Engineer: The target is an antibiotic biosynthesis monooxygenase from Gammaproteobacteria, possibly one domain of it: MMISVFAVMIAKAGKKQQVLEIARANLNTVRAEQGCHEYRLVEDASDAGAFQKKLGEESFAFIEQWESMVALEAHLTTPHMQAYAKNTKDLLEDSAIYVMQSAD

The starting binder is a nanobody: QVQLQESGGGLVQAGGSLRLSCAASGSTSKNIFDGWYRQAPGKQRELLASINESGKTNYADSVKDRFTISRDNAKNTVYLQINSLKPEDTAVYYCNSWQLVGPYDYPVYWGQGTQVTVSS

Predicted complex (target, then binder):
């Protein structure tokens, strides 16, 4: 069963670009993992109008698709994700991780 | 800090079974999930089975009908029952534990591995 993830990262004031730099450096490694179908960095679009609920000025998110829950779990415990977590922990204020499956 | 020790590996004939154990010691925090992996020579390490804090299990398709992960919380031990073994199951088997030790601090601890060798 395909697993979708929406992971919001909330950086400390003034630290968003530092976290993004670390995240960008990790993209190709994650995309090469077995079972990774999508792994993208996103942030608030400009000029989306009044209906937009913002992630926040110091925030960005990952949009992810994983082949299975096992693939997602293997991803979360890789050395490169452990390095990401270690290198960003003092730069982040909070995170919100949504793990989702098909509601079809 | 958590230390993990695998045991139960060895030489077994095709069609046989083994039960692998992963005993945790040291300061344990809140478990997120524990997993069993294997790595054959020249291949990437693959996750075979996982068990989360609530006891929900997940399996790789290649093993889901033959392998069973379980946990004994009183013994801080995670087991992998491996049945109907084939020569292609020959590998070093590793356990890991993904733990929550503080806000935004999620270390992964690994065992040293136990060899499983399946003869034809």
């Amino acid at each position: 069963m395909m697993i979708s993830v929406f992971a919001v990262m909330i950086a400390k004031a003034g630290k968003k670009q530092q976290v993004l730099e670390i995240a960008r450096a990790n993209l190709n490694t994650v995309r090469a993992e077995q079972g990774c179908h999508e792994y993208r960095l996103v942030e608030d679009a400009s000029d989306a109008g009044a209906f937009q609920k913002k992630l926040g000025e110091e925030s960005f998110a990952f949009i992810e698709q994983w082949e299975s829950m096992v693939a997602l779990e293997a991803h979360l415990t890789t050395p490169h994700m452990q390095a990401y977590a270690k290198n960003t922990k003092d730069l982040l204020e909070d995170s919100a991780i949504y793990v989702m499956q098909s509601a079809d | 800090q958590v230390q993990l020790q695998e045991s139960g590996g060895g030489l077994v004939q095709a069609g046989g079974s083994l039960r692998l154990s992963c005993a945790a010691s040291g300061s344990t925090s809140k478990n997120i999930f524990d997993g069993w992996y294997r790595q054959a020579p020249g291949k990437q390490r693959e996750l075979l089975a996982s068990i989360n804090e609530s006891g929900k299990t997940n399996y790789a398709d290649s093993v889901k009908d033959r392998f069973t992960i379980s946990r004994d919380n009183a013994k801080n031990t995670v087991y992998l029952q491996i049945n109907s073994l084939k020569p292609e199951d020959t590998a070093v088997y590793y356990c890991n534990s993904w733990q929550l030790v503080g806000p935004y601090d999620y270390p992964v601890y690994w065992g040293q591995g136990t060899q499983v060798t399946v003869s034809s």

How does it sit?

Analyst: Structures and outcomes here all come from computation, with nothing measured experimentally. Numbering runs sequentially along each chain, without an antibody scheme.

The binder's Phe33, Leu47 and Trp98 pack against a helical patch spanning the target's Val70 to Thr77. Its Ser50 and Asn58 hydrogen-bond to target Glu73, and its Tyr37 to Thr77. In CDR3, Val108 meets target Thr77 and Gln82, while Tyr104 reaches the strand residues Glu93 and Asp94.

Engineer: This design is our reference until a round improves on it. Rate Trp98→Phe: helps, hurts, or neutral?

Analyst: It helps predicted binding greatly. This CDR3 residue still packs on target Leu76 and Thr77, and the binder's Phe33 now reaches Leu76 too. The smaller ring may let both aromatics settle against the helix. Phe98 joins the reference.

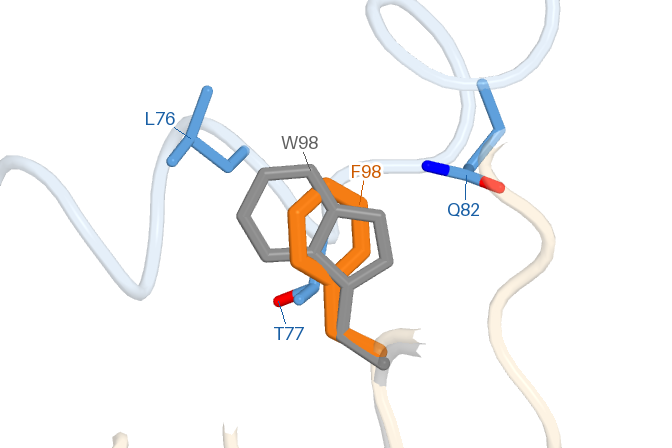
Trp98→Phe beside target Leu76, Thr77 and Gln82, with the old side chain gray, the new one orange and target residues blue. These views use one predicted model apiece and draw its polar contacts as dashes; the text follows the consensus of the predictions, so the two can differ.

Engineer: Real talk, is Asp105→Ser bad news for binding?

Analyst: No, the prediction is neutral. Aspartate in CDR3 forms a salt bridge with target Lys89, whereas serine makes no lasting contact. That bridge apparently contributes little. The reference stands.

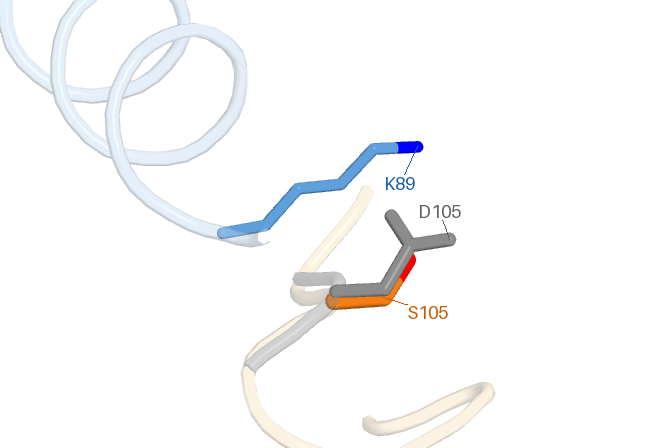
Asp105→Ser with target Lys89.

Engineer: If the reference acquires Pro103→Ser and Asp105→Tyr, which way does binding move?

Analyst: Upward, in the prediction. Pro103 has no steady contact, while Ser103 brushes target Asp94 and Ser95. Tyr105 trades the salt bridge for packing on Ala85 and Lys89, whose long aliphatic stem can suit a ring. The binder's Tyr104 shifts its hydrogen bonding from Glu93 and Asp94 to the Leu92 backbone, and Tyr106 loses its backbone bond to Gln82. Neither substitution can take sole credit, and both carry forward.

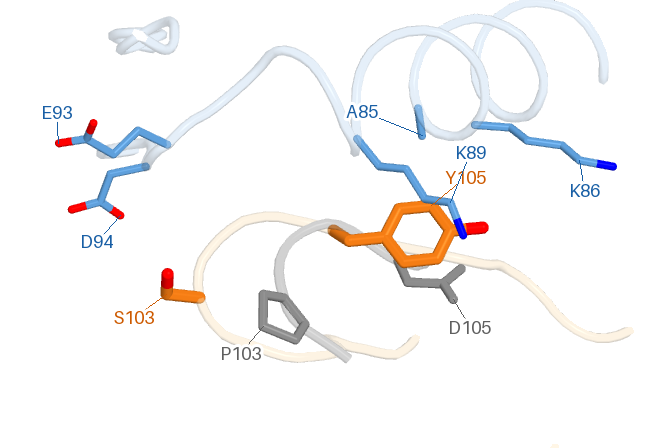
Pro103→Ser and Asp105→Tyr with target Ala85, Lys86, Lys89, Glu93 and Asp94.

Engineer: Could Phe33→Ser boost binding?

Analyst: No, predicted binding falls sharply. The CDR1 ring covers target Glu73, Leu76 and Thr77, and with serine no reliable placement emerges. So small a side chain probably leaves that patch unfilled. Phe33 stays.

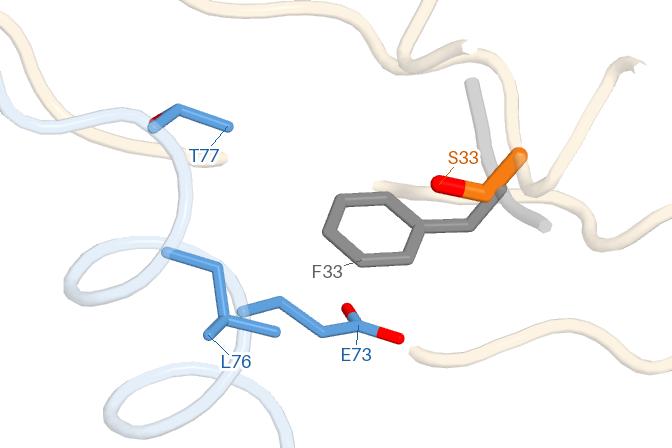
Phe33→Ser with target Glu73, Leu76 and Thr77.

Engineer: Does the nanobody bind better with Val108→Tyr?

Analyst: No, it is predicted to bind far worse. Valine packs on target Thr77 and Gln82, but tyrosine only grazes Gln82. The binder's Tyr104 also loses its packing on Glu93 and Asp94, suggesting that the bulk displaces CDR3. We keep valine.

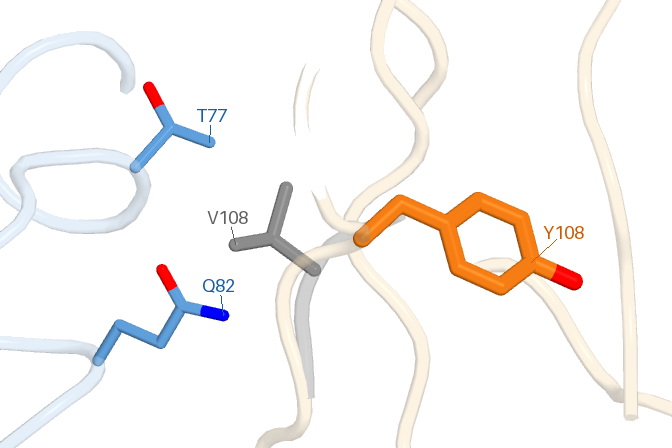
Val108→Tyr with target Thr77 and Gln82.

Engineer: How would you rate Asn58→Trp?

Analyst: It hurts badly in the model. In CDR2, asparagine rests on target Met69, while tryptophan merely skims Val70. The binder's Ser103 gains a backbone hydrogen bond to Ser95, but Tyr104 loses its bond to Leu92. The large ring seems to fit poorly here, and Asn58 remains.

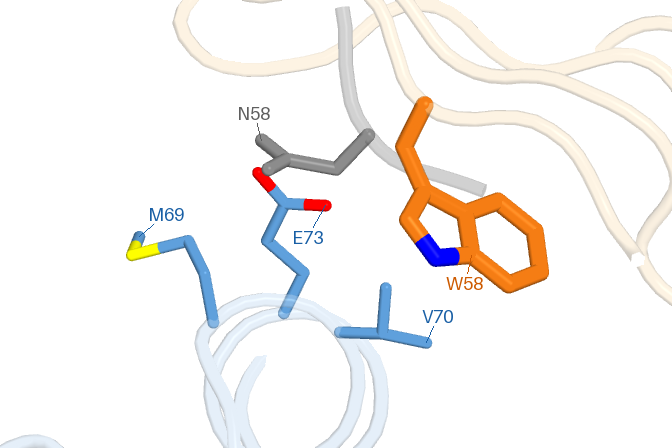
Asn58→Trp with target Met69, Val70 and Glu73.

Engineer: Are Phe33→Trp and Val108→Ile together bad news?

Analyst: Yes, predicted binding suffers heavily. Ile108 keeps valine's packing partners, and Trp33 keeps target Glu73 and Leu76, but both Trp33 and the binder's Phe98 lose Thr77. Binder Asn58 leaves Met69 and hydrogen-bonds to Glu73, and Ser103 bonds to Asp94. Crowding around Thr77 is plausible, though the blame cannot be divided. Neither is kept.

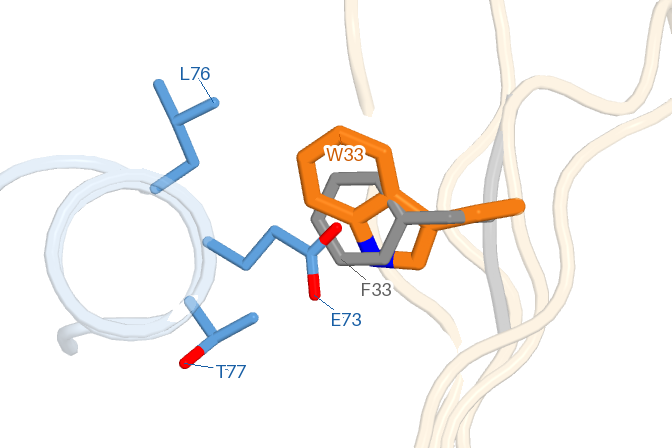
Phe33→Trp with target Glu73, Leu76 and Thr77.

Engineer: Suppose the reference takes Tyr104→Arg. Where does binding go?

Analyst: Probably nowhere; the prediction is flat. Arginine retains the hydrogen bond to the target's Leu92 backbone and the packing on Leu92 and Glu93. It gives up Lys89 and Asp94 and comes near the like-charged Lys12. The binder's Tyr106 regains its backbone bond to Gln82, perhaps compensating. Tyrosine stays.

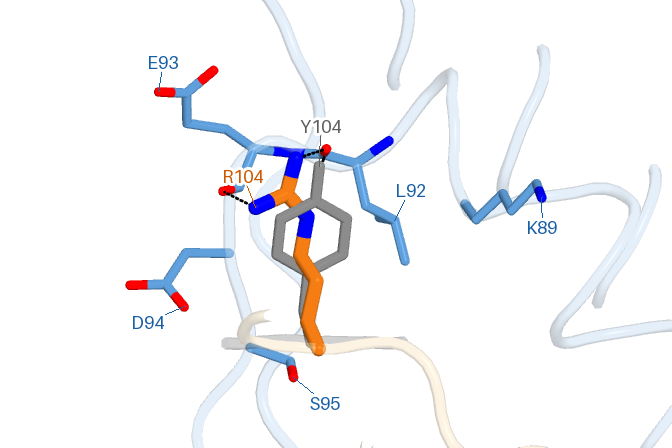
Tyr104→Arg with target Lys89, Leu92, Glu93, Asp94 and Ser95.

Engineer: Might Tyr106→Val strengthen binding?

Analyst: No, it is expected to weaken it greatly. This CDR3 tyrosine lies against Ile97 on a target strand, and the valine variant has no trustworthy docked structure. Valine may be too short to reach the strand or support the loop. Tyr106 remains.

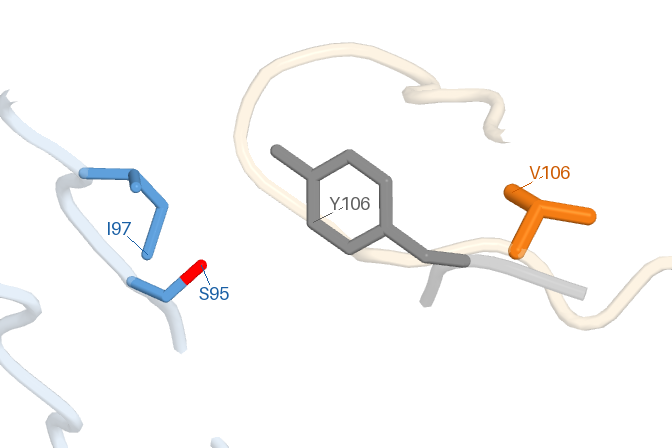
Tyr106→Val with target Ser95 and Ile97.

Engineer: Is binding better with Ser103→Trp?

Analyst: No, much worse, as modelled. Serine's light touch on target Asp94 and Ser95 gives way to equally faint contact with Lys89, Leu92 and Glu93. Meanwhile the binder's Tyr104 stops packing on Glu93 and Asp94, and Tyr105 leaves Ala85. The ring appears to unseat its neighbours, so we keep serine.

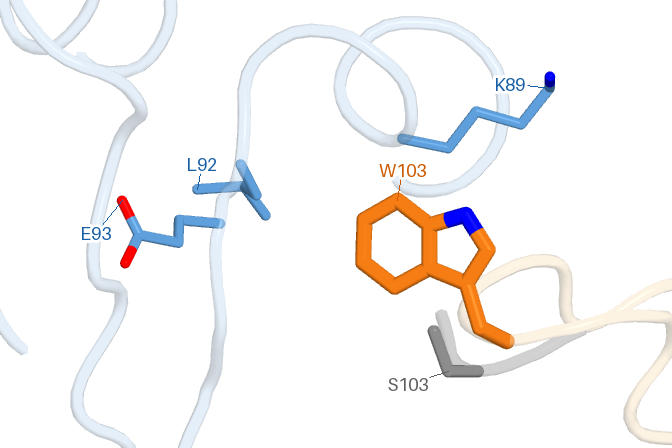
Ser103→Trp with target Lys89, Leu92 and Glu93, the old binder overlaid on the new pose.

Engineer: Does Val108→Phe help, hurt, or do neither?

Analyst: It hurts predicted binding severely. Phenylalanine makes a backbone hydrogen bond to target Gln82 but loses valine's packing on Thr77 and Gln82. Again the binder's Tyr104 comes off Glu93 and Asp94. Since tyrosine behaves similarly, ring size is the likely problem. Val108 stays.

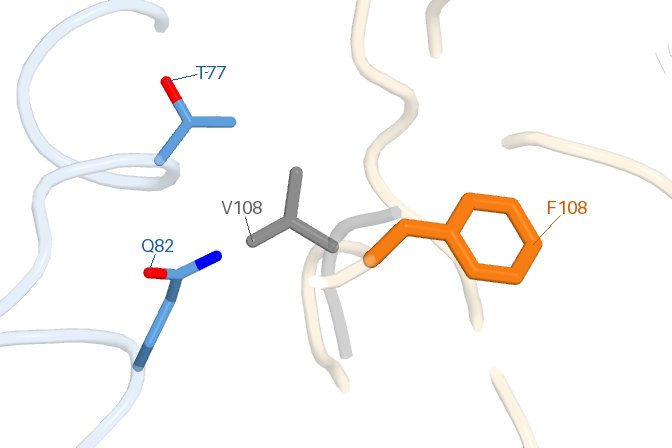
Val108→Phe with target Thr77 and Gln82.

Engineer: Is Ser50→His bad news for binding?

Analyst: Yes, predicted binding suffers. Histidine preserves this CDR2 position's hydrogen bond to target Glu73 and adds packing there, while the binder's Asn58 gains Val70. However, framework Leu47 loses Glu73, so histidine may be competing for its space. Serine is retained.

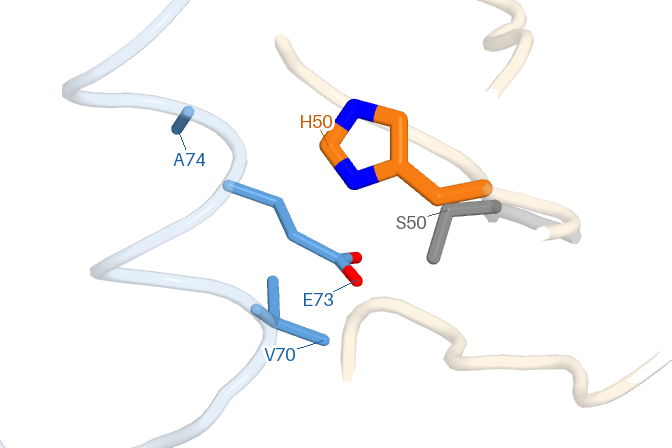
Ser50→His with target Val70, Glu73 and Ala74.

Engineer: If we make Phe33→Tyr, which direction does binding move?

Analyst: Steeply downward, by prediction. The ring keeps target Glu73 but loses Leu76 and Thr77, although the binder's Tyr105 picks up Lys86. The added hydroxyl probably cannot be accommodated where phenylalanine sits. The reference is unchanged.

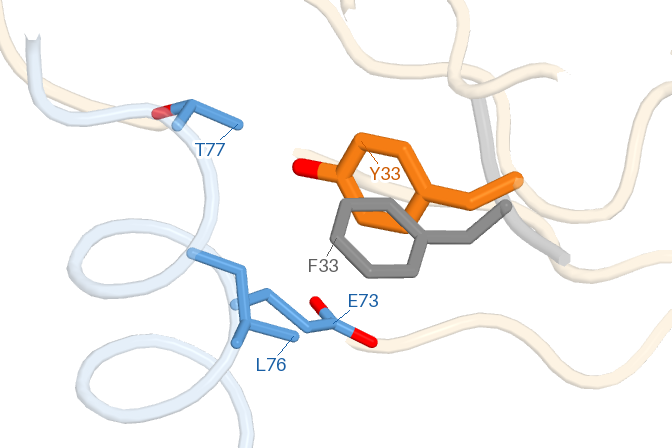
Phe33→Tyr with target Glu73, Leu76 and Thr77.

Engineer: Could Asn31→Thr boost binding?

Analyst: Yes, it is predicted to. Neither residue makes steady contact with the target from this CDR1 position, so contacts do not explain the gain. An effect on loop shape is only a guess. Thr31 enters the reference.

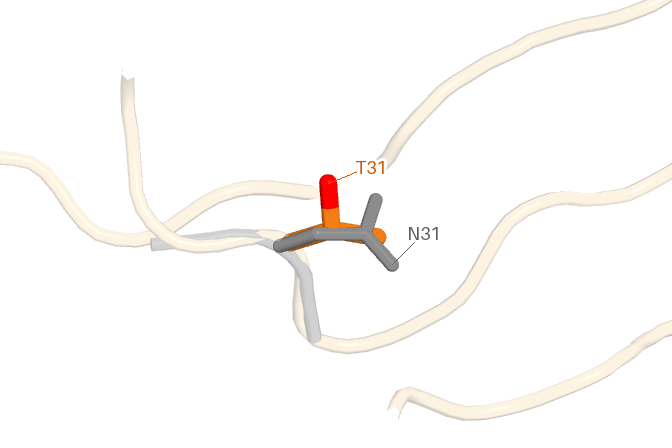
Asn31→Thr, with no target residue close enough to draw.

Engineer: Does the nanobody bind better with Pro107→Glu?

Analyst: No, the prediction is about the same. This CDR3 proline only brushes target Gln82, and glutamate finds no stable partner, so there seems little to lose or gain. Proline stays.

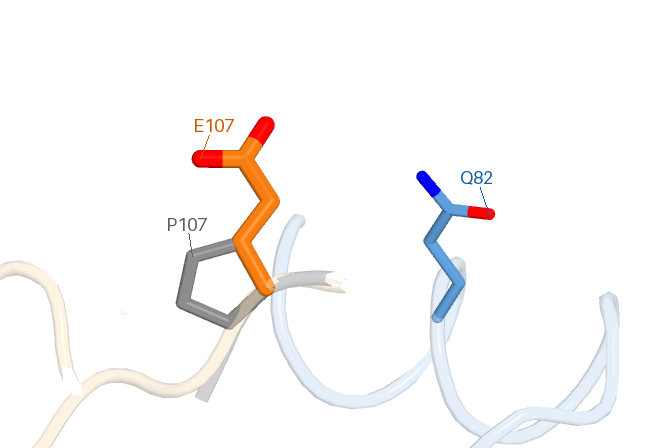
Pro107→Glu with target Gln82.

Engineer: Rate Tyr104→Arg on the reference that now carries Thr31.

Analyst: This time it hurts predicted binding. Arginine still hydrogen-bonds to the target's Leu92 backbone and approaches Lys12, but it loses all of tyrosine's packing on Leu92, Glu93 and Asp94. Some of that packing survives in the earlier, neutral round, which may explain the difference. Tyr104 stays.

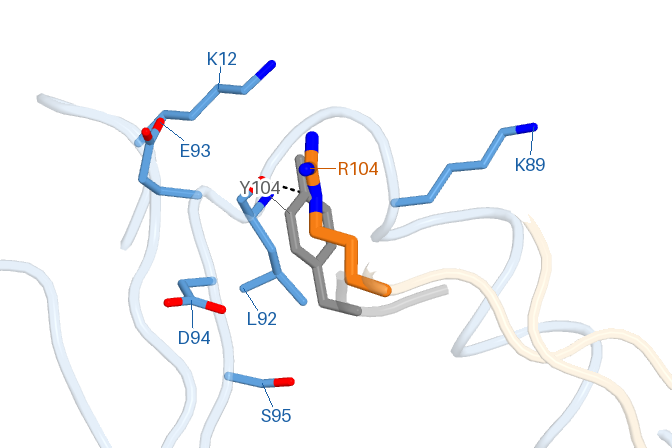
Tyr104→Arg with target Lys12, Lys89, Leu92, Glu93, Asp94 and Ser95.

Engineer: Which design comes out best overall?

Analyst: The one with Asn31→Thr, Trp98→Phe, Pro103→Ser and Asp105→Tyr. It is predicted to bind far better than the start, with a confidently modelled interface: QVQLQESGGGLVQAGGSLRLSCAASGSTSKTIFDGWYRQAPGKQRELLASINESGKTNYADSVKDRFTISRDNAKNTVYLQINSLKPEDTAVYYCNSFQLVGSYYYPVYWGQGTQVTVSS

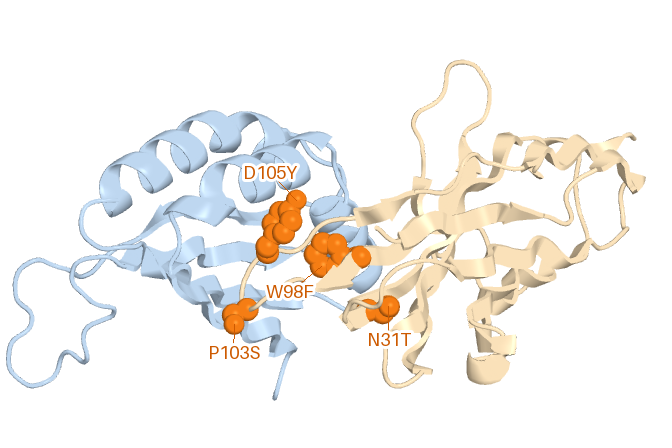
The whole final complex, with the target pale blue, the binder pale orange and side chains that differ from the start as orange spheres.

Engineer: So what does this target want from a binder?

Analyst: The predictions favor closely fitted packing on its helical patch. That means phenylalanines at binder positions 33 and 98 against target Leu76 and Thr77, and a compact valine at 108 against Thr77 and Gln82. Around them, the binder's small Ser50 hydrogen-bonds to Glu73, Tyr37 bonds to Thr77, Leu47 covers Val70, Glu73 and Ala74, and Asn58 rests on Met69.

They also favor three CDR3 tyrosines: 104 along target Leu92 to Asp94, 105 on Ala85 and Lys89, introduced together with Ser103, and 106, which can reach Ile97. Thr31 is preferred for unclear reasons, and the salt bridge to Lys89 looks dispensable.

They argue against serine or tyrosine at binder position 33, valine at 106, and added rings at 50, 58, 103 or 108. Arginine at 104 is neutral at best. Where the tested side chains already fit, extra bulk tends to cost their neighbours contact with the target.